# Side-chain recognition between a nanobody and ParE

The target is the plasmid stabilization system protein ParE from Capnocytophaga.

Target sequence: MGKKVKVTWSAVAKIQYYDTLIFWNEHNQSNEYSKKIRAKIKEASSKLSSFPKIGKERPEDREVRQIIVLSHFSLFYRIYEINEDLTEIVIVTFWDNRNDPNKLKF

Starting nanobody, numbered sequentially along its chain: QVQLQESGGGLVQAGGSLRLSCVASGRTDNIRLMVWFRQAPGKERKFVAAIAKDIIEYAESVKGRFTISRDNAKNTVHLQMNSLKPEDTAVYYCHSRDPYSGRSYWGKGTQVTVSS

Co-folded model of the target and the binder:
Amino acid sequence: MGKKVKVTWSAVAKIQYYDTLIFWNEHNQSNEYSKKIRAKIKEASSKLSSFPKIGKERPEDREVRQIIVLSHFSLFYRIYEINEDLTEIVIVTFWDNRNDPNKLKF
Amino acid sequence: QVQLQESGGGLVQAGGSLRLSCVASGRTDNIRLMVWFRQAPGKERKFVAAIAKDIIEYAESVKGRFTISRDNAKNTVHLQMNSLKPEDTAVYYCHSRDPYSGRSYWGKGTQVTVSS
């Protein structure tokens, strides 16, 4: 069935993502690593469009799924069935897995 | 600290255009990135477009129709919105964040209403 899948970002997730890009640009005095992050996030977003359930379910909230990018970053997302022709994936958190896990929120 | 003020919203018919502006004032020296978000009634605030020195990105739903640009001399970011659709109706917010302090700044928003 050829449902359309749209990937959108919450404000929280997008802010976390851009904070990470700018942090590494300033830390490295180079945009080389942030370009890699951006490329891999584009790739992950495309995979989510094709395979919405590819991420692992979270045990604390089974409606949230997780994809790991570049070994260190996670996209946490929810899947919403809008109607029979449209599914929306909302990325709700972008996370550096090296951060304190107690601060992780969905 | 930093104040952000949006302008340029209004009522427009589908297919029309609007140009939004976001002016930053105050202590802007740590500001690297300006982001537009929008919030439709009853919905969460969602990403529209972002601009930094080496970054220009758009939400998929606005690519090809919206153009973000920056006038560094005036600390102003613009969002040119063409081929507007009723689903673009929302309050548009500009946002920035100091990445070192983690402090976030938001404008008050400007209403965009697209009638069919």

All structures here are computed, and the effects on binding are estimates that no experiment has tested.

## Round 1: Position 53

The starting nanobody, which serves as the current lead, receives leucine in place of Lys53. This CDR2 lysine has no persistent contact with the target.

The replacement is predicted to be deleterious. Leu53 rests against the target's Asn25, but the binder's Arg32 and Tyr100 no longer pack against target Glu26. A hydrocarbon side chain probably gains little from a polar asparagine, too little to offset the looser fit nearby.

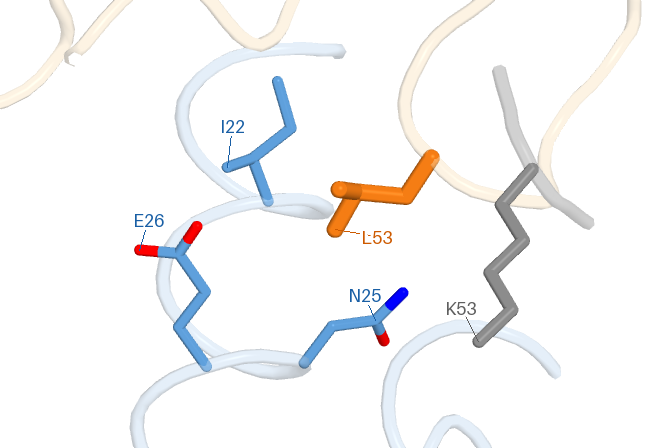
Leucine in place of Lys53 near target Ile22, Asn25 and Glu26, with the old side chain gray, the new one orange and the target's residues blue. Dashes in these pictures mark polar contacts in a single prediction; the discussion ignores those that don't recur across predictions.

## Round 2: Position 97

CDR3 takes glutamate in place of Arg97. The arginine lies against the target's Asp19 and forms a salt bridge with it.

The change is predicted to be strongly deleterious, and the variant cannot be placed reliably on ParE. The likely cause is the loss of the ion pair, compounded by setting one carboxylate opposite another.

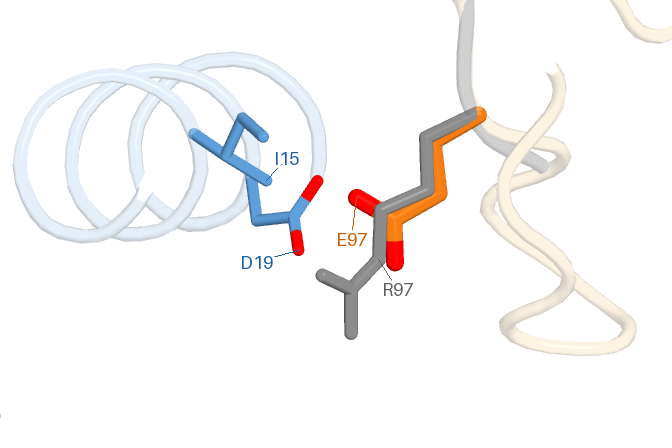
Glutamate in place of Arg97 beside target Ile15 and Asp19, with the variant superimposed on the earlier design's pose.

## Round 3: Positions 32 and 57

This round combines glycine in place of Arg32 with phenylalanine in place of Glu57. Arg32, in CDR1, touches target Ile22 and Glu26 and pairs with the latter's charge. Glu57, in CDR2, makes salt bridges to target Lys14 and Arg38, and both packs against and hydrogen-bonds to Tyr18.

Together they are predicted to be highly deleterious. No dependable model of the complex emerges. Neither new residue can form a salt bridge, so charge pairing is presumably lost in separate parts of the site, though the damage cannot be apportioned between them.

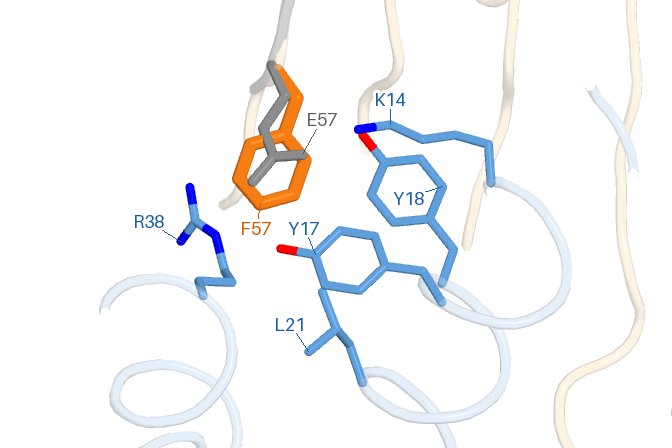
Phenylalanine in place of Glu57 among target Lys14, Tyr17, Tyr18, Leu21 and Arg38, with the variant overlaid on the earlier design's pose.

## Round 4: Position 100

Here CDR3 has arginine in place of Tyr100, whose side chain leans on target Glu26 and hydrogen-bonds to it.

The effect is predicted to be neutral, and the current lead stays. Despite its complementary charge, Arg100 forms no lasting contact with Glu26 or any other target residue. The tyrosine's interaction therefore seems to be worth little.

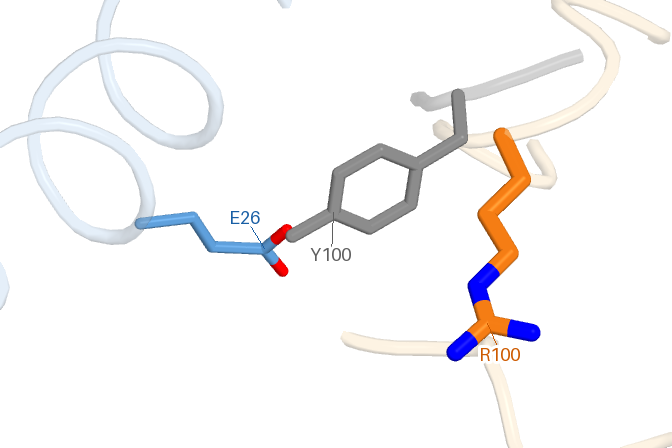
Arginine in place of Tyr100, shown with target Glu26.

## Round 5: Position 97

The next variant has tryptophan in place of Arg97, the salt-bridge partner of target Asp19.

This replacement is predicted to be severely deleterious, leaving the binding orientation uncertain. Tryptophan offers ample surface but no charge. Considered alongside round 2, it suggests that the position needs a positive partner for Asp19, and that avoiding repulsion is not enough.

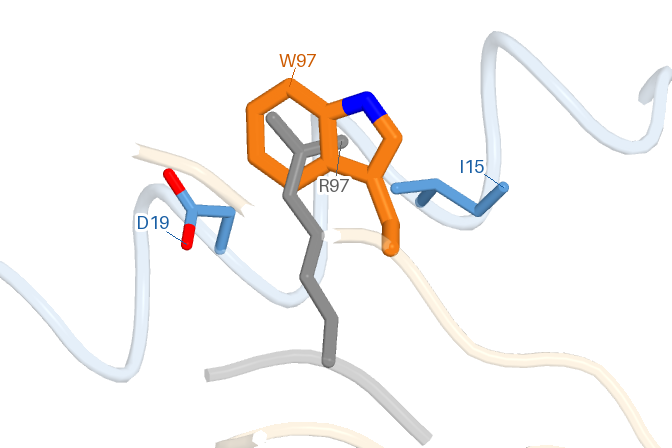
Tryptophan in place of Arg97, shown with target Ile15 and Asp19.

## Round 6: Position 54

CDR2 receives glycine in place of Asp54. The aspartate sits against the target's Asn31 and hydrogen-bonds to it.

The outcome is predicted to be deleterious. Gly54 only grazes target Asn31 and Arg38. Elsewhere the binder's Ala52 meets Ile22 and its Ile55 meets Tyr18, while its Pro99 and Tyr100 lose their packing on Ile22 and Glu26, respectively. Removing the hydrogen bond and making the backbone more flexible may let the nanobody settle less favorably.

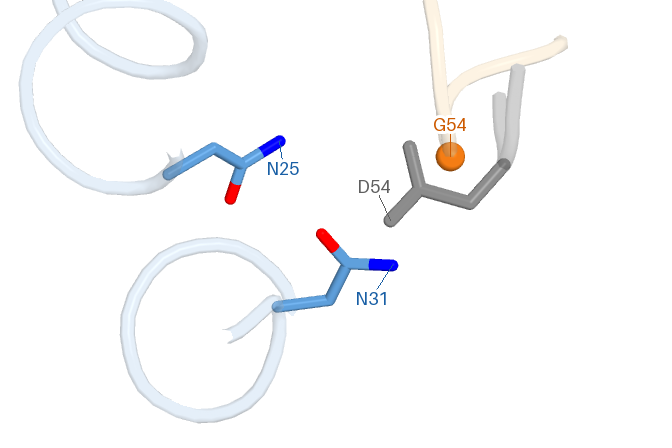
Glycine in place of Asp54, shown with target Asn25 and Asn31.

## Round 7: Position 100

This variant carries lysine in place of Tyr100, which hydrogen-bonds to and packs against target Glu26.

The exchange is predicted to be neutral and is not kept. Like arginine, lysine finds no stable partner on the target. A flexible, charged side chain may be just as well accommodated in water, particularly when the binder's Arg32 already pairs with Glu26.

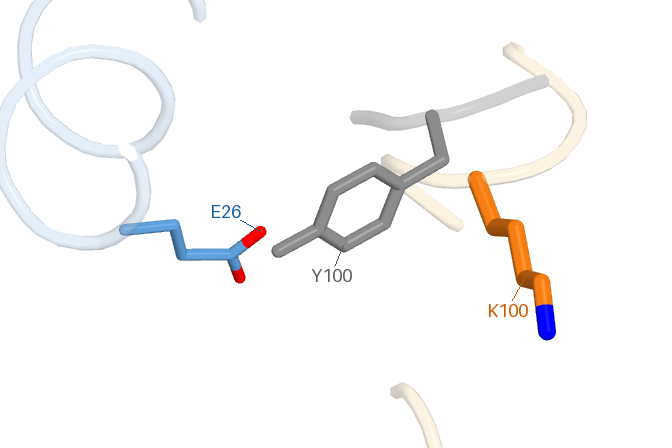
Lysine in place of Tyr100, shown with target Glu26.

## Round 8: Positions 55 and 100

The nanobody now takes phenylalanine in place of Ile55 and histidine in place of Tyr100. Ile55, in CDR2, contacts target Leu21 and Arg38, while Tyr100 engages Glu26.

The combination is predicted to be beneficial and becomes the current lead. Phe55 keeps the isoleucine's partners and also reaches target Tyr18, whereas His100 scarcely meets Glu26. The binder's Val35 joins the packing on Tyr18, and its framework residue Phe47 gains a backbone-to-backbone hydrogen bond with target Trp9. A broad ring plausibly covers the surface around Tyr18 better than isoleucine does, but this round alone cannot separate the replacements.

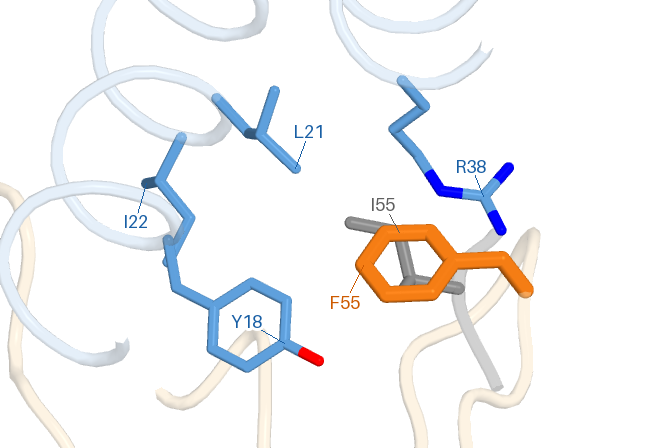
Phenylalanine in place of Ile55 among target Tyr18, Leu21, Ile22 and Arg38.

## Round 9: Positions 54 and 100

The current lead receives glycine in place of Asp54 and tyrosine in place of His100. The aspartate hydrogen-bonds to target Asn31, and the histidine only brushes Glu26.

This pair is predicted to be strongly deleterious. Tyr100 recovers its hydrogen bond to Glu26, but Gly54 makes only marginal contact with target Asn31 and Arg38. Backbone hydrogen bonds also disappear between binder Arg45 and target Ala11, and between binder Phe47 and target Trp9. Glycine is the likelier cause, since it was unfavorable by itself in round 6.

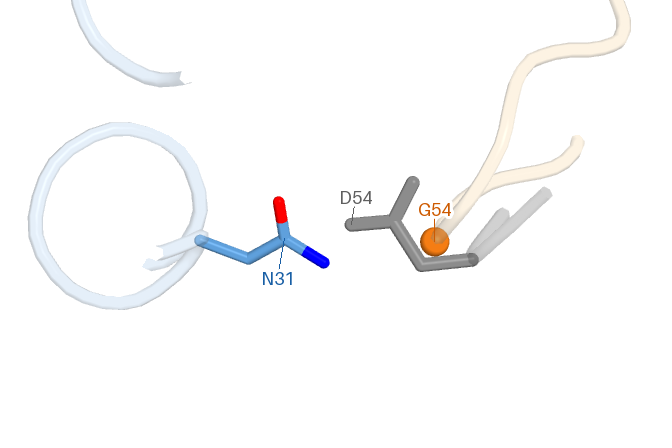
Glycine in place of Asp54, shown with target Asn31.

## Round 10: Position 55

CDR2 takes tyrosine in place of Phe55, whose ring lies against target Tyr18, Leu21 and Arg38.

The added hydroxyl is predicted to be beneficial, and the variant takes over as the current lead. Tyr55 retains Tyr18 and Arg38 but not Leu21, and the binder's Glu57 ceases to pack on Arg38. These contacts do not explain the gain. Possibly a ring with a polar tip better suits a surface bordered by arginine.

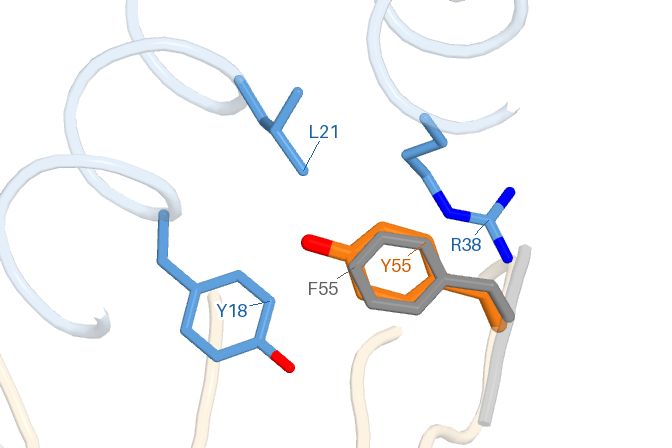
Tyrosine in place of Phe55 beside target Tyr18, Leu21 and Arg38.

## Round 11: Position 100

The only change is tyrosine in place of His100, a residue in glancing contact with target Glu26.

It is predicted to be neutral, so histidine remains. Tyr100 again hydrogen-bonds to Glu26, with no evident return, perhaps because water serves the glutamate about equally well. This result points to position 55 as the source of the gain in round 8, and to position 54 as the source of the loss in round 9.

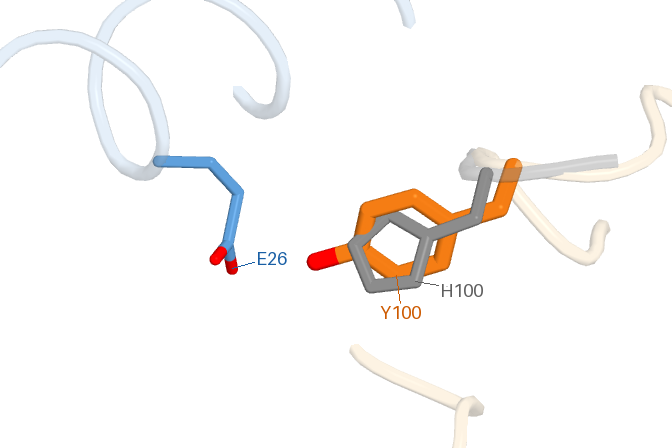
Tyrosine in place of His100, shown with target Glu26.

## Round 12: Positions 97 and 99

CDR3 receives phenylalanine in place of Arg97 and serine in place of Pro99. In the current lead, Arg97 contacts target Ile15 and Asp19 and forms a salt bridge with the aspartate. Pro99 rests on target Ile22.

The double replacement is predicted to be highly deleterious. The nanobody adopts a different pose, with Phe97 against the target's Gln16 and Trp95. Ser99 packs on target Asp19 and Thr20, hydrogen-bonds to Asp19, and makes backbone hydrogen bonds to Asp19 and the target's Asn99. These new interactions apparently cannot substitute for the original arrangement. Loss of the arginine fits the earlier results, although removing proline may also loosen the loop.

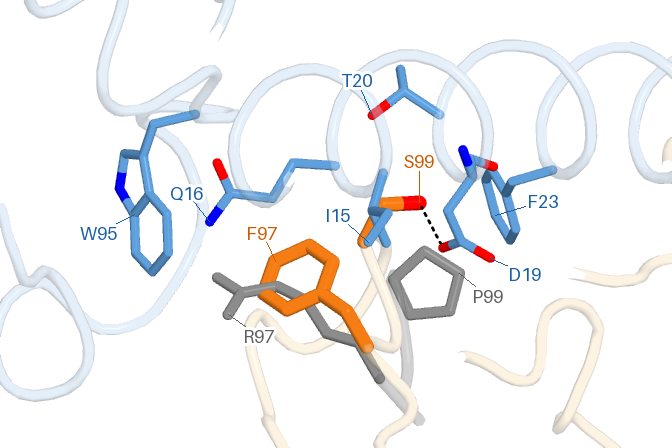
Phenylalanine in place of Arg97 and serine in place of Pro99 with target Ile15, Gln16, Asp19, Thr20, Phe23 and Trp95, the old binder superimposed on the new pose.

## Round 13: Position 97

Glutamate in place of Arg97 is now tried in the current lead, where the arginine lies on target Ile15 and pairs with Asp19.

Once more the charge reversal is predicted to be severely deleterious, and no credible binding mode is found. The gains at position 55 seem unable to compensate for losing the partner of Asp19.

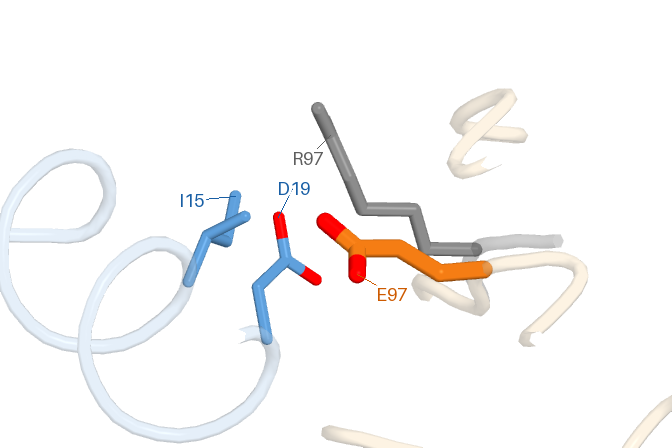
Glutamate in place of Arg97 near target Ile15 and Asp19, with the variant overlaid on the earlier design's pose.

## Round 14: Position 33

CDR1 takes valine in place of Leu33, which packs against target Tyr18 and Ile22.

The shorter side chain is predicted to be beneficial, making this variant the current lead. Val33 keeps the same partners, while the binder's Tyr55 now reaches target Leu21 and its Glu57 gains a hydrogen bond to target Tyr17. Valine probably preserves the hydrophobic contact while leaving room for CDR2 to fit more closely.

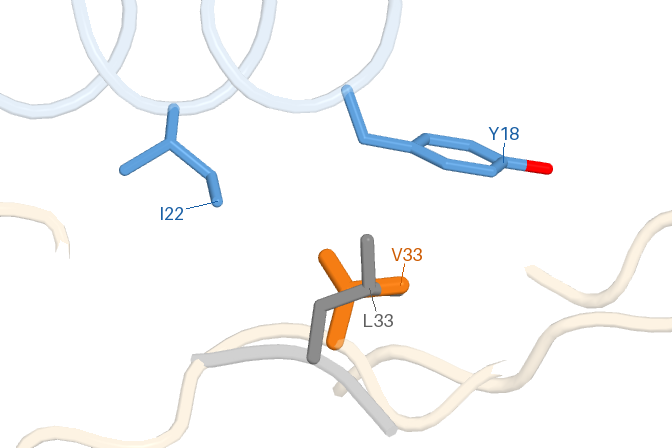
Valine in place of Leu33 beside target Tyr18 and Ile22.

## Round 15: Position 100

With Val33 present, the nanobody again receives tyrosine in place of His100, which hardly contacts target Glu26.

The result is predicted to be neutral, and the current lead is unchanged. Tyr100 hydrogen-bonds to Glu26, and the binder's Asp54 picks up packing against target Asn31. As before, added contact at this site appears to confer no advantage.

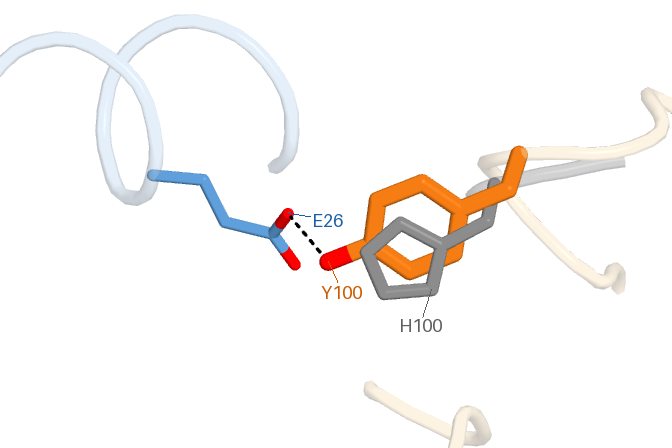
Tyrosine in place of His100, drawn with target Glu26.

## Round 16: Positions 57 and 99

This variant has lysine in place of Glu57 and glutamate in place of Pro99. Glu57 forms salt bridges with target Lys14 and Arg38, hydrogen-bonds to Tyr17 and Tyr18, and packs on Tyr18. Pro99 contacts target Ile22.

The two together are predicted to be strongly deleterious, and the models give no trustworthy placement. In the original orientation, Lys57 would face like charges and Glu99 would bring a carboxylate to a hydrophobic surface. Either could be responsible.

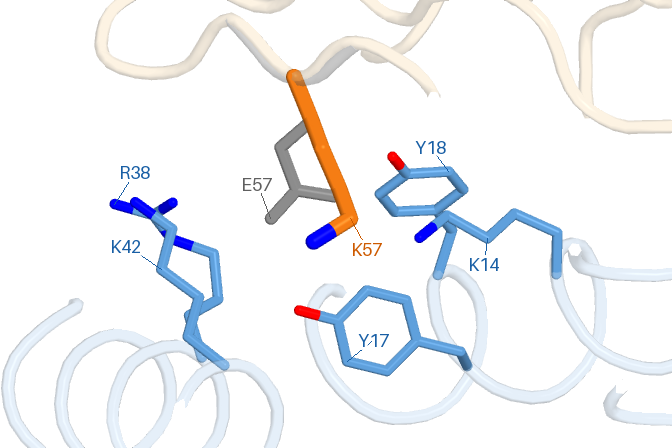
Lysine in place of Glu57 among target Lys14, Tyr17, Tyr18, Arg38 and Lys42, with the variant superimposed on the earlier design's pose.

## The resulting nanobody

The best design is the one from round 14, with valine in place of Leu33, tyrosine in place of Ile55 and histidine in place of Tyr100. Its interface is modeled with confidence, and it is predicted to bind far better than the starting nanobody.

Final sequence: QVQLQESGGGLVQAGGSLRLSCVASGRTDNIRVMVWFRQAPGKERKFVAAIAKDYIEYAESVKGRFTISRDNAKNTVHLQMNSLKPEDTAVYYCHSRDPHSGRSYWGKGTQVTVSS

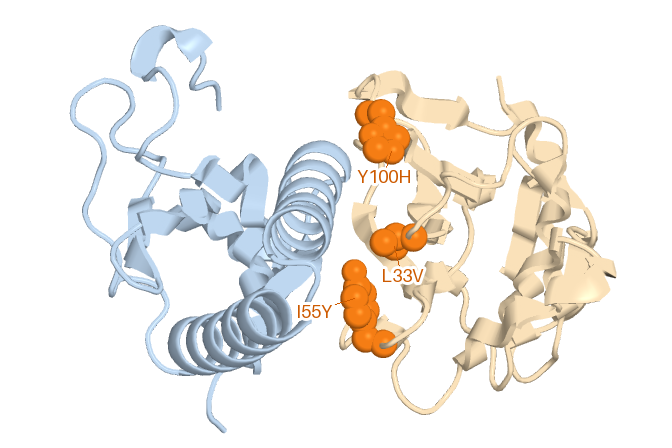
The whole final complex, with ParE pale blue, the nanobody pale orange and the side chains that differ from the start as orange spheres.

## What ParE wants from a binder

The predictions favor close hydrophobic packing along the target helix bearing Ile15, Tyr18 and Ile22. The binder's Val33, Val35, Phe47, Ala50 and Tyr55 gather around Tyr18. Its Phe37, His95 and Trp106 cover Ile15, and its Pro99 meets Ile22. Position 55 does best with an aromatic ring, tyrosine ahead of phenylalanine, while position 33 prefers compact valine to leucine. The framework also contributes backbone hydrogen bonds to target Trp9 and Ala11, and a salt bridge from Lys46 to target Glu88.

Around this core, the models favor matched polar partners. The clearest case is the binder's Arg97 opposite target Asp19, where every acidic or aromatic replacement tried fares much worse. Asp54 is worth keeping for target Asn31. Glu57, facing target Lys14 and Arg38, and Arg32, facing target Glu26, also appear worth preserving, although they, like Pro99, were changed only in combination.

The predictions argue against removing or reversing these charges, against glycine at position 54 and against leucine at position 53. Position 100 tolerates tyrosine, histidine, arginine and lysine, with little expected gain from choosing among them.